A phenylalanine stands out from the helical surface of the target, a resolvase from Bacillus. Leucines and isoleucines extend this greasy patch, and acidic side chains border one end. The starting design was a 65-residue minibinder that laid two helices and their adjoining loops across the site.

Target sequence: MKNYISIGKAANILGKTQQTLRNWDKEGVFIANRTPKGHRIYDLDKVVAFQKKSETHAKTETNDVFIYGRVSTKKQLESGNLDRQLQRLTTFAVEKEYRITGIYKGIASGLNENRKGFQTMLRDCKEKAPSVILIEYKDRLARFGFSYIESHLKDLGVNIYCIEHIEKNEEAELVEDLIAITTSFSAKIYGKRGGRKLENTIKSVLEKGEKDENNADL

Starting binder: SPNYYRLSPGQERRIRRLMERIFRIMVREGATAEQIREFMEQVAPLFSPEFAERLRRVMERVIRQ

Predicted structure:
Amino acid sequence: MKNYISIGKAANILGKTQQTLRNWDKEGVFIANRTPKGHRIYDLDKVVAFQKKSETHAKTETNDVFIYGRVSTKKQLESGNLDRQLQRLTTFAVEKEYRITGIYKGIASGLNENRKGFQTMLRDCKEKAPSVILIEYKDRLARFGFSYIESHLKDLGVNIYCIEHIEKNEEAELVEDLIAITTSFSAKIYGKRGGRKLENTIKSVLEKGEKDENNADL
Amino acid sequence: SPNYYRLSPGQERRIRRLMERIFRIMVREGATAEQIREFMEQVAPLFSPEFAERLRRVMERVIRQ
């Protein structure tokens, strides 16, 4: 019925040194029983209960985090950009002693967003209650509606933390969205060939840098 | 709307020049003023309200030429 174990075995179960257990006994944190000869012995059931209480207390700490990574194109995914992004976020989380309880991924352009990974993360926030979502740049979470998403998550007790303060080159992503709108609009008016001509013109301007405004034509 | 790209003054200057060139190409290729205005309203949500208004003024200048 009573299963007593040595201080050495109790220390192993608790992941502590024997000296720690001796100190806890002296301090009244976790009290040992004694043999008639005065040696410390531990009730196994009490050791397990103490371990469980310690784990529960650690779990009530709000160091749980989600990691969210996003790339805008399939080419960026294939180049390993998403993997490198997630590696940086994971390294940051480990350095800050966060407990990673979810990793979520997305491929999304500004006009055609596949947000399945993002939506799954939002649903899991209610169940897993992370304290923080780690992202690399603000626009990784949402290009549009960031303030709304941030406000909603804050009502759930979830903060967003960007590990990089420098805005990613939003101009390049803006230009991609501008090309997409221009192509769709031009196809409506000029047919598909005319839309592609305008798209190619925009790309040429960007590749050559700024054009002299005194030049009259392309 | 907070759903727009936040641009530095230098980025705004580059985008303004790009947009002006796009408007001029549309005119050259025979787009009507109404079509160019419709295009501007499709792209306007990408920009701050203040910068979008500046781009509308650029557009109207190009249309008048």
């Amino acid at each position: 019925m009573k299963n007593y174990i040595s201080i050495g075995k109790a220390a192993n179960i608790l992941g502590k040194t024997q000296q720690t257990l001796r100190n806890w006994d002296k301090e009244g944190v976790f009290i040992a029983n004694r043999t008639p000869k005065g040696h410390r012995i531990y009730d196994l059931d009490k050791v397990v209960a103490f371990q469980k209480k310690s784990e529960t207390h650690a779990k009530t700490e709000t160091n749980d985090v989600f990691i969210y990574g996003r790339v805008s194109t399939k080419k960026q995914l294939e180049s390993g950009n998403l993997d490198r992004q997630l590696q940086r976020l994971t390294t940051f989380a480990v350095e800050k002693e966060y407990r990673i309880t979810g990793i979520y991924k997305g491929i999304a352009s500004g006009l055609n967003e596949n947000r399945k990974g993002f939506q799954t993360m939002l649903r899991d926030c209610k169940e897993k209650a992370p304290s923080v979502i780690l992202i690399e740049y603000k626009d990784r979470l949402a290009r549009f509606g960031f303030s709304y998403i941030e406000s909603h998550l804050k009502d759930l007790g979830v903060n967003i933390y960007c590990i990089e303060h420098i805005e990613k080159n939003e101009e390049a992503e803006l230009v991609e969205d501008l090309i997409a709108i221009t192509t769709s609009f031009s196809a409506k008016i000029y047919g598909k060939r005319g839309g592609r001509k305008l798209e190619n013109t925009i790309k040429s301007v960007l590749e050559k840098g700024e054009k002299d405004e005194n030049n009259a034509d392309l | 709307s907070p759903n727009y790209y936040r641009l530095s003054p230098g980025q705004e200057r580059r985008i303004r020049r790009l947009m002006e060139r796009i408007f001029r190409i549309m005119v050259r290729e025979g787009a009507t003023a109404e079509q160019i205005r419709e295009f501007m309203e499709q792209v306007a949500p990408l920009f701050s309200p203040e910068f979008a208004e500046r781009l509308r003024r650029v557009m109207e200048r190009v249309i008048r030429q």

All structures and binding verdicts here came from computation, not experiment. Each round edited the current lead, initially the starting design, and was judged against it. Residues numbered up to 65 belong to the binder, and higher numbers to the target.

## Round 1: Glu29 and Phe39

E29R/F39Q changed Glu29 in helix 1, which lay against Tyr190, and Phe39 in helix 2, which rested on Thr182 and Phe185. The variant ranked worse and was dropped. Arg29 hydrogen-bonded to the Gly194 backbone and Gln39 to Thr182, but the binder shifted, losing Glu38's salt bridge to Lys188 and Ala31's backbone bond to Tyr190. The new polar bonds may have been poor payment for these and an aromatic ring.

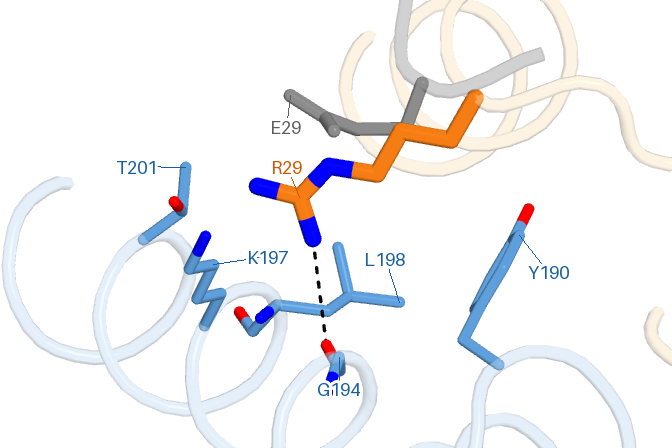
E29R near target Tyr190 and Gly194, with the old side chain gray, the new one orange and target residues blue. Only one of the repeated predictions is pictured each time, with dashes for its possible hydrogen bonds; the discussion ignores those that don't recur across predictions.

## Round 2: Tyr5, Met19, Ile22 and Arg28

In Y5D/M19A/I22Q/R28L, the loop residue Tyr5 had lain along Glu170, Glu173 and Leu174 and hydrogen-bonded to Asp177. In helix 1, Met19 had touched Leu178, Ile22 had met Ile202, and Arg28 had grazed Leu218. The edits were predicted to destabilize the complex severely. No reliable placement emerged, though an aspartate among acids and the loss of hydrophobic bulk are plausible causes.

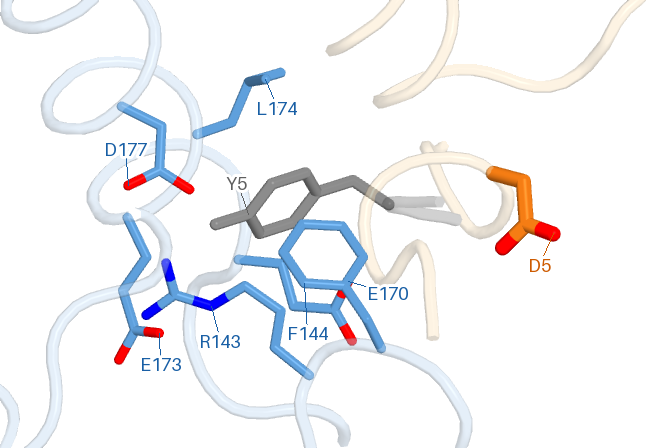
Y5D overlaid on the earlier pose, near target Glu170, Glu173 and Asp177.

## Round 3: Asn3 and Arg6

N3Q/R6K altered the opening loop, where Asn3 had no lasting contact and Arg6 brushed Glu170. The score was essentially unchanged, so the lead stayed. Gln3 remained free, while Lys6 formed a backbone hydrogen bond to Glu170 in a shifted pose. Both edits conserved the original chemistry, which probably explains the tie.

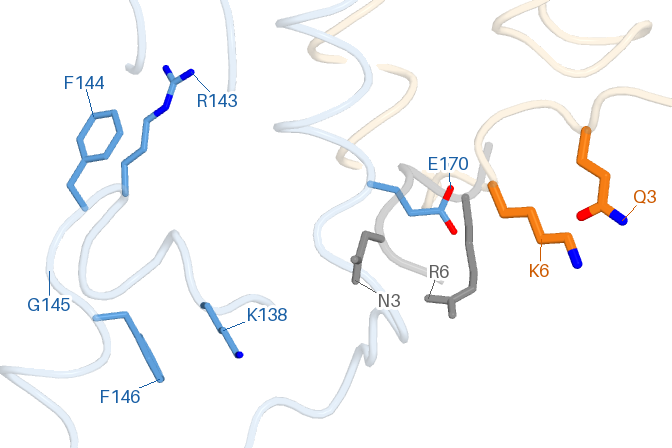
R6K and N3Q near target Arg143 and Glu170.

## Round 4: Tyr5, Arg6, Leu18 and Arg21

Y5E/R6L/L18I/R21Y replaced the two loop residues facing Glu170, along with Leu18 and Arg21, which touched Leu206 and Val205 respectively. This design scored below the lead. Its position on the target was uncertain, but adding an acid and removing a base beside acidic residues could have caused repulsion.

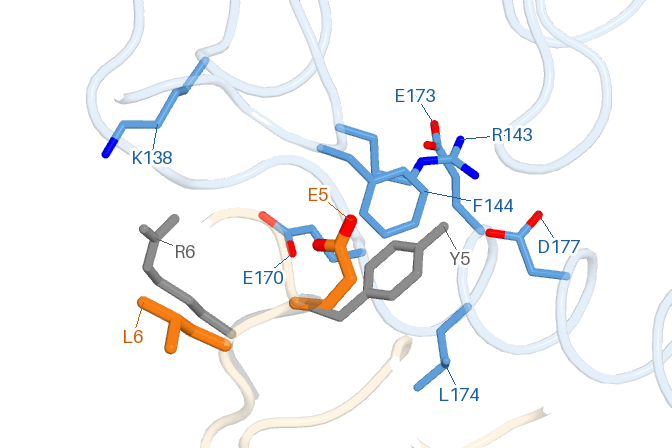
Y5E and R6L overlaid on the earlier pose, near target Glu170, Glu173 and Asp177.

## Round 5: Ile22 and Met26

I22V/M26L reshaped helix 1. Ile22 had contacted Ile202, while Met26 had leaned on Phe185 and made a backbone hydrogen bond with Tyr190. The pair was predicted to improve binding and became the current lead. Val22 touched Ile202 and Leu206, and Leu26 bridged Phe185 and Ile202. Compact hydrophobic side chains may have let the helix settle better, although Glu38 and Gln42 slid off Phe185.

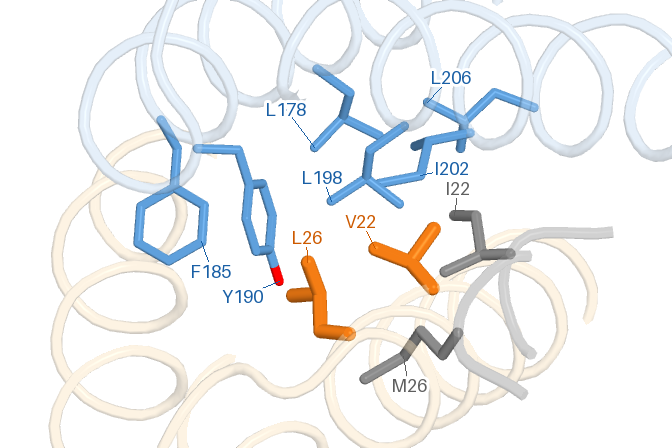
M26L and I22V among target Phe185, Ile202 and Leu206.

## Round 6: Pro2, Tyr5, Gln11 and Arg14

P2Q/Y5H/Q11L/R14N involved the unengaged Pro2, Tyr5 in its acidic surroundings, Gln11 at the fringe of Glu171, and Arg14, which formed a salt bridge with Glu171. The result was inferior by the score. His5 kept the Asp177 hydrogen bond but missed Glu170, and Leu11 met Glu171. Asn14 bonded to Glu213, perhaps a weak substitute for the salt bridge, and Leu7 left Leu174.

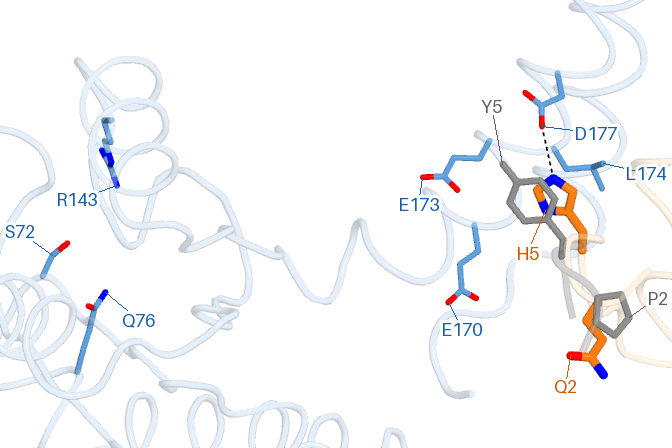
Y5H and P2Q with target Arg143, Glu173, Leu174 and Asp177.

## Round 7: Ala31 and Phe47

A31V/F47T edited two loops: Ala31 had a backbone bond to Tyr190, and Phe47 sat against Leu174. The combination ranked better and took over as the current lead. Val31 gave up that bond and rested on Phe185, which Gln35 also reached as the binder shifted. Thr47 only skimmed Leu174. Better coverage of the phenylalanine may have outweighed the losses, though neither edit was tested alone.

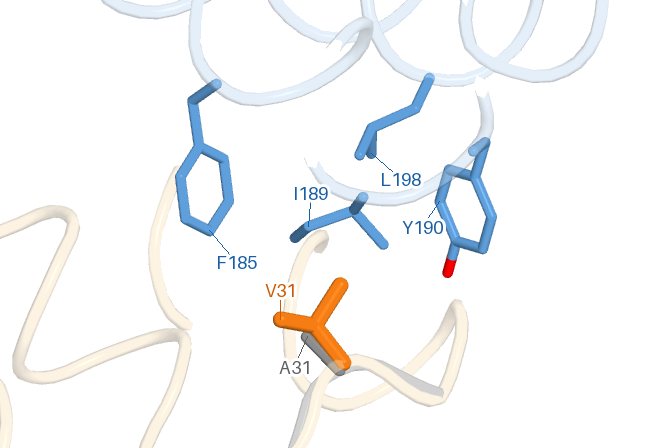
A31V near target Phe185 and Tyr190, with the old binder overlaid on the new pose.

## Round 8: Asn3, Leu18, Arg21 and Leu26

Before N3D/L18E/R21E/L26A, Asn3 grazed Arg143, Leu18 touched Leu206 and Gly209, Arg21 met Val205, and Leu26 contacted Leu198 and Ile202. The variant scored far below the current lead. Asp3 and Ala26 had no stable partners. The glutamates kept the old contacts, and Glu18 added a bond to the Gly209 backbone, but charges on a greasy surface and a gap at position 26 were probably costly.

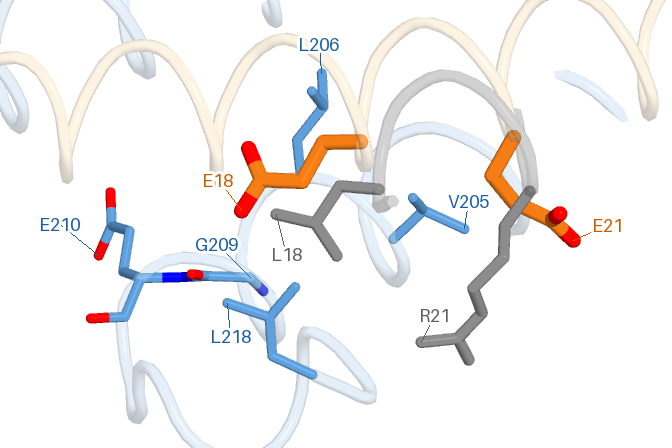
L18E and R21E beside target Val205, Leu206 and Gly209.

## Round 9: Arg6 and Val31

R6M/V31A changed Arg6, at the edge of Glu170, and Val31, seated on Phe185. A large impairment of binding was predicted. Met6 stayed peripheral, while Ala31 regained the Tyr190 bond and released Phe185. Together with round 7, this suggested that valine suited position 31, though losing arginine's charge may also have mattered.

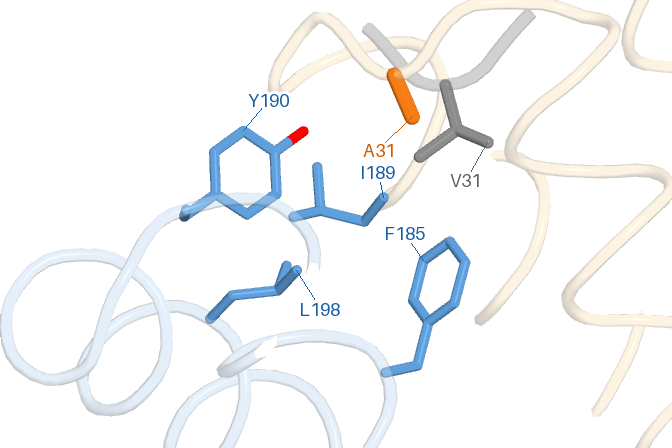
V31A near target Phe185, Ile189 and Tyr190.

## Round 10: Tyr4 and Arg6

Y4N/R6A removed two loop side chains that only brushed Arg143 and Glu170, respectively. The design ranked worse. Asn4 had no steady partner and Ala6 still grazed Glu170, so the contacts explained little. Longer-range attraction between Arg6 and the acidic patch may have been lost.

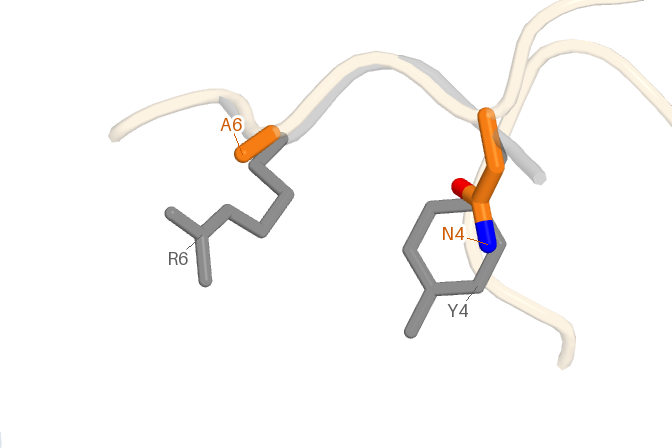
R6A and Y4N, with the old binder overlaid on the new pose and no target residue close enough to draw.

## Round 11: Ile25 and Gly30

I25V/G30H altered Ile25, which touched Thr201 and Val205, and Gly30, a loop residue just within reach of Tyr190. The variant scored level with the lead and was not kept. Val25 retained only Thr201, and His30 remained marginal. Both positions seemed to have some latitude.

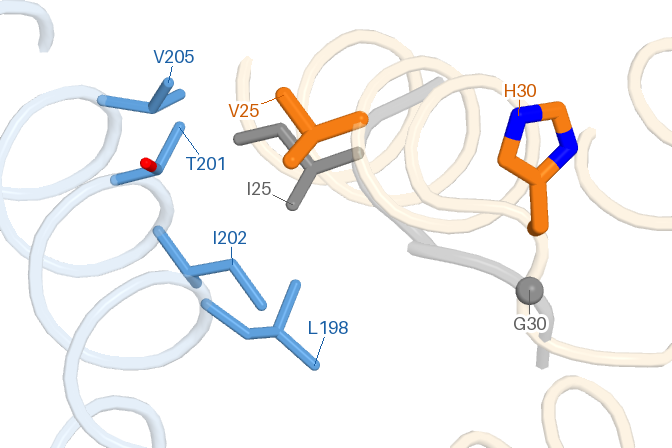
I25V and G30H, with target Thr201, Ile202 and Val205.

## Round 12: Ile15, Leu18, Ile25 and Glu34

I15M/L18T/I25V/E34D mainly concerned helix 1. Ile15 had touched Glu171 and Leu174, Leu18 had met Leu206 and Gly209, and Ile25 had spanned Thr201 and Val205. Glu34 had no partner. The set was predicted to stabilize the complex and became the current lead.

Met15 reached Leu174 and Leu178, taking over the latter from Met19. Thr18 lay against Val205 and Leu206, Val25 kept Thr201, and Asp34 stayed free. Arg6 also gained a backbone bond to Glu170. Since I25V had been part of a tie, a better hydrophobic fit at 15 or 18 is the likelier explanation.

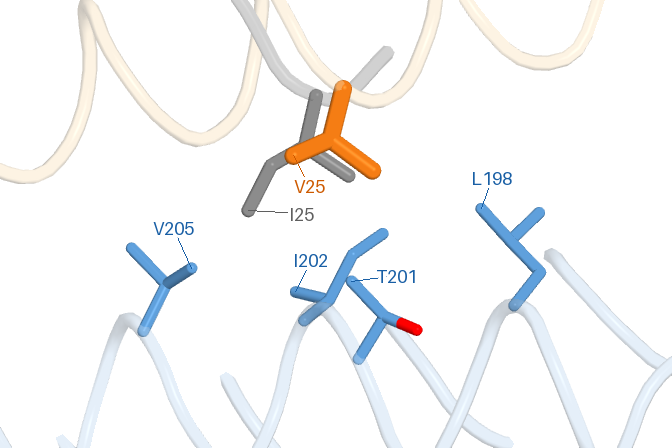
I25V beside target Thr201 and Val205.

## Round 13: Arg14 and Gln42

R14Y/Q42V replaced Glu171's salt-bridge partner and a helix 2 residue resting on Ile181. By the score, the result was greatly inferior. Tyr14 turned toward Glu213 and bonded to the Gly209 backbone, Val42 kept Ile181, and Met15 lost Leu178. As in round 6, a new hydrogen bond apparently failed to replace the charge pair.

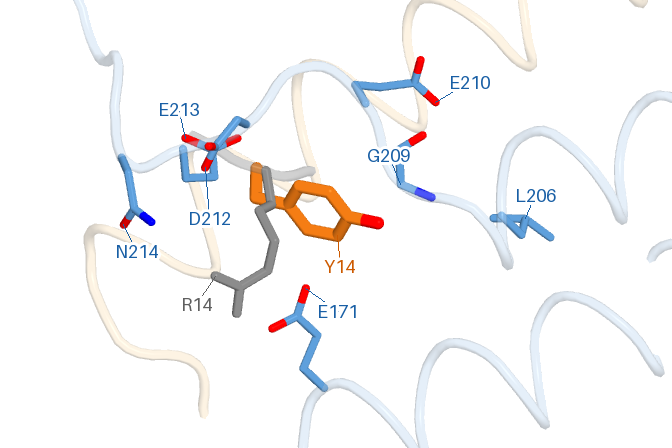
R14Y among target Glu171, Gly209 and Glu213.

## Round 14: Leu7, Val25, Glu38 and Leu46

Ahead of L7G/V25L/E38S/L46I, Leu7 touched Glu171 and Leu174, Val25 met Thr201, Glu38 paired with Lys188, and Leu46 covered Leu174 and Asp177. The variant ranked far worse. Leu25 added Ile202, and Ile46 added Leu111, Phe144 and Leu178, but Gly7 and Ser38 lost hold of the target. Losing a loop anchor and a salt bridge probably outweighed the extra packing.

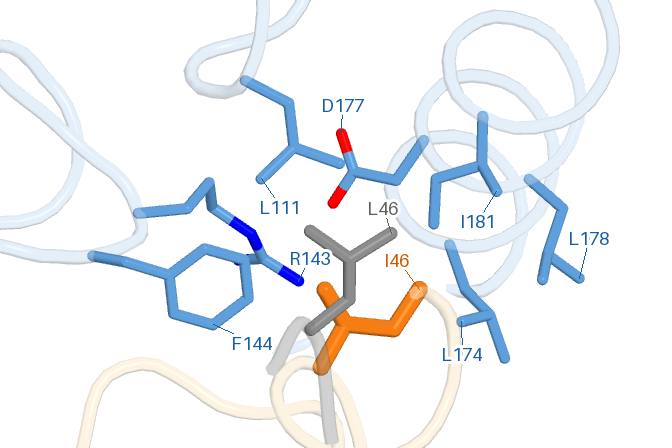
L46I among target Leu111, Phe144, Leu174 and Leu178.

## Round 15: Tyr4, Leu7, Arg17 and Leu26

Y4L/L7F/R17E/L26N changed the unengaged Tyr4 and Arg17, plus Leu7 on Glu171 and Leu174, and Leu26 on Leu198 and Ile202. Predicted binding was sharply impaired. The binder could not be placed with confidence, so crowding by Phe7 and a polar Asn26 facing hydrophobic residues remained conjectures.

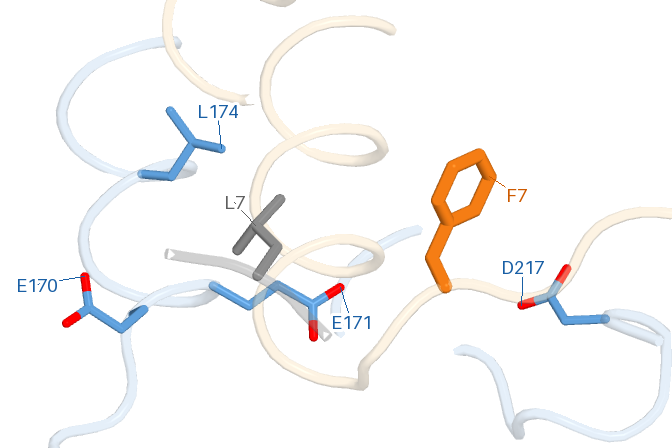
L7F overlaid on the earlier pose, near target Glu171 and Leu174.

## Round 16: Thr18 and Gln35

T18N/Q35N edited Thr18, against Val205 and Leu206, and Gln35, against Phe185 and Ile189. It scored below the current lead. Asn35 preserved its contacts, but Asn18 only skimmed the surface, and Arg6 lost its backbone bond to Glu170. Asparagine lacks threonine's methyl group, which may have suited this nonpolar patch.

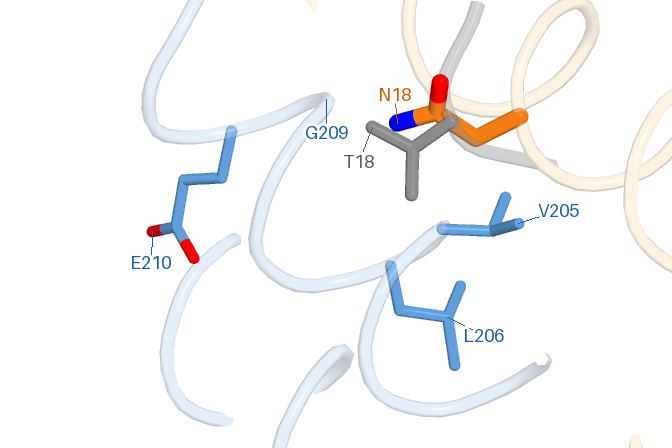
T18N beside target Val205 and Leu206.

## What the predictions favor

The best design came from round 12 and ranked far better than the start, with a confidently predicted interface. It carried I15M/L18T/I22V/I25V/L26 in helix 1, the last from M26L, together with A31V/E34D/F47T.

Final binder: SPNYYRLSPGQERRMRRTMERVFRVLVREGVTADQIREFMEQVAPLTSPEFAERLRRVMERVIRQ

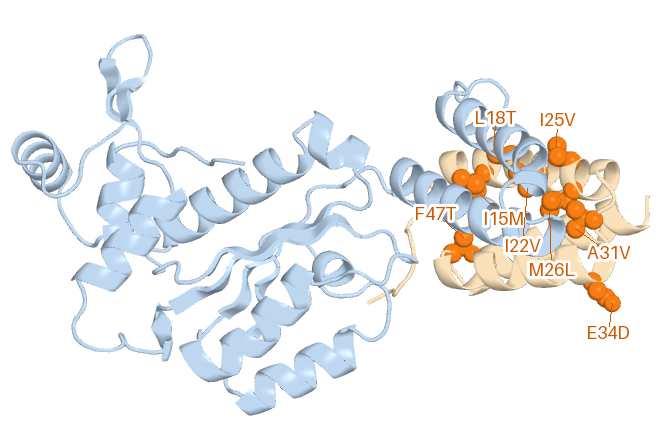
The final complex, with the target pale blue, the binder pale orange and side chains changed from the start as orange spheres.

Because edits came in groups, preferences at single positions are inferences. The predictions favor a continuous nonpolar face: Leu7, Met15, Val43 and Leu46 over the target's Leu174 and Leu178, and Val31 and Phe39 around Phe185. Along the target's stretch from Leu198 to Leu206, they favor compact, uncharged side chains such as Thr18, Val22 and Leu26.

At the rim, they favor Tyr5 bonding to Asp177, a basic residue at 6 near Glu170, Arg14 paired with Glu171, and Glu38 paired with Lys188. Changes to avoid are acids at 5 or 18, a tiny side chain at 7, a tiny or polar one at 26, and trading salt bridges or hydrophobic cover for isolated hydrogen bonds.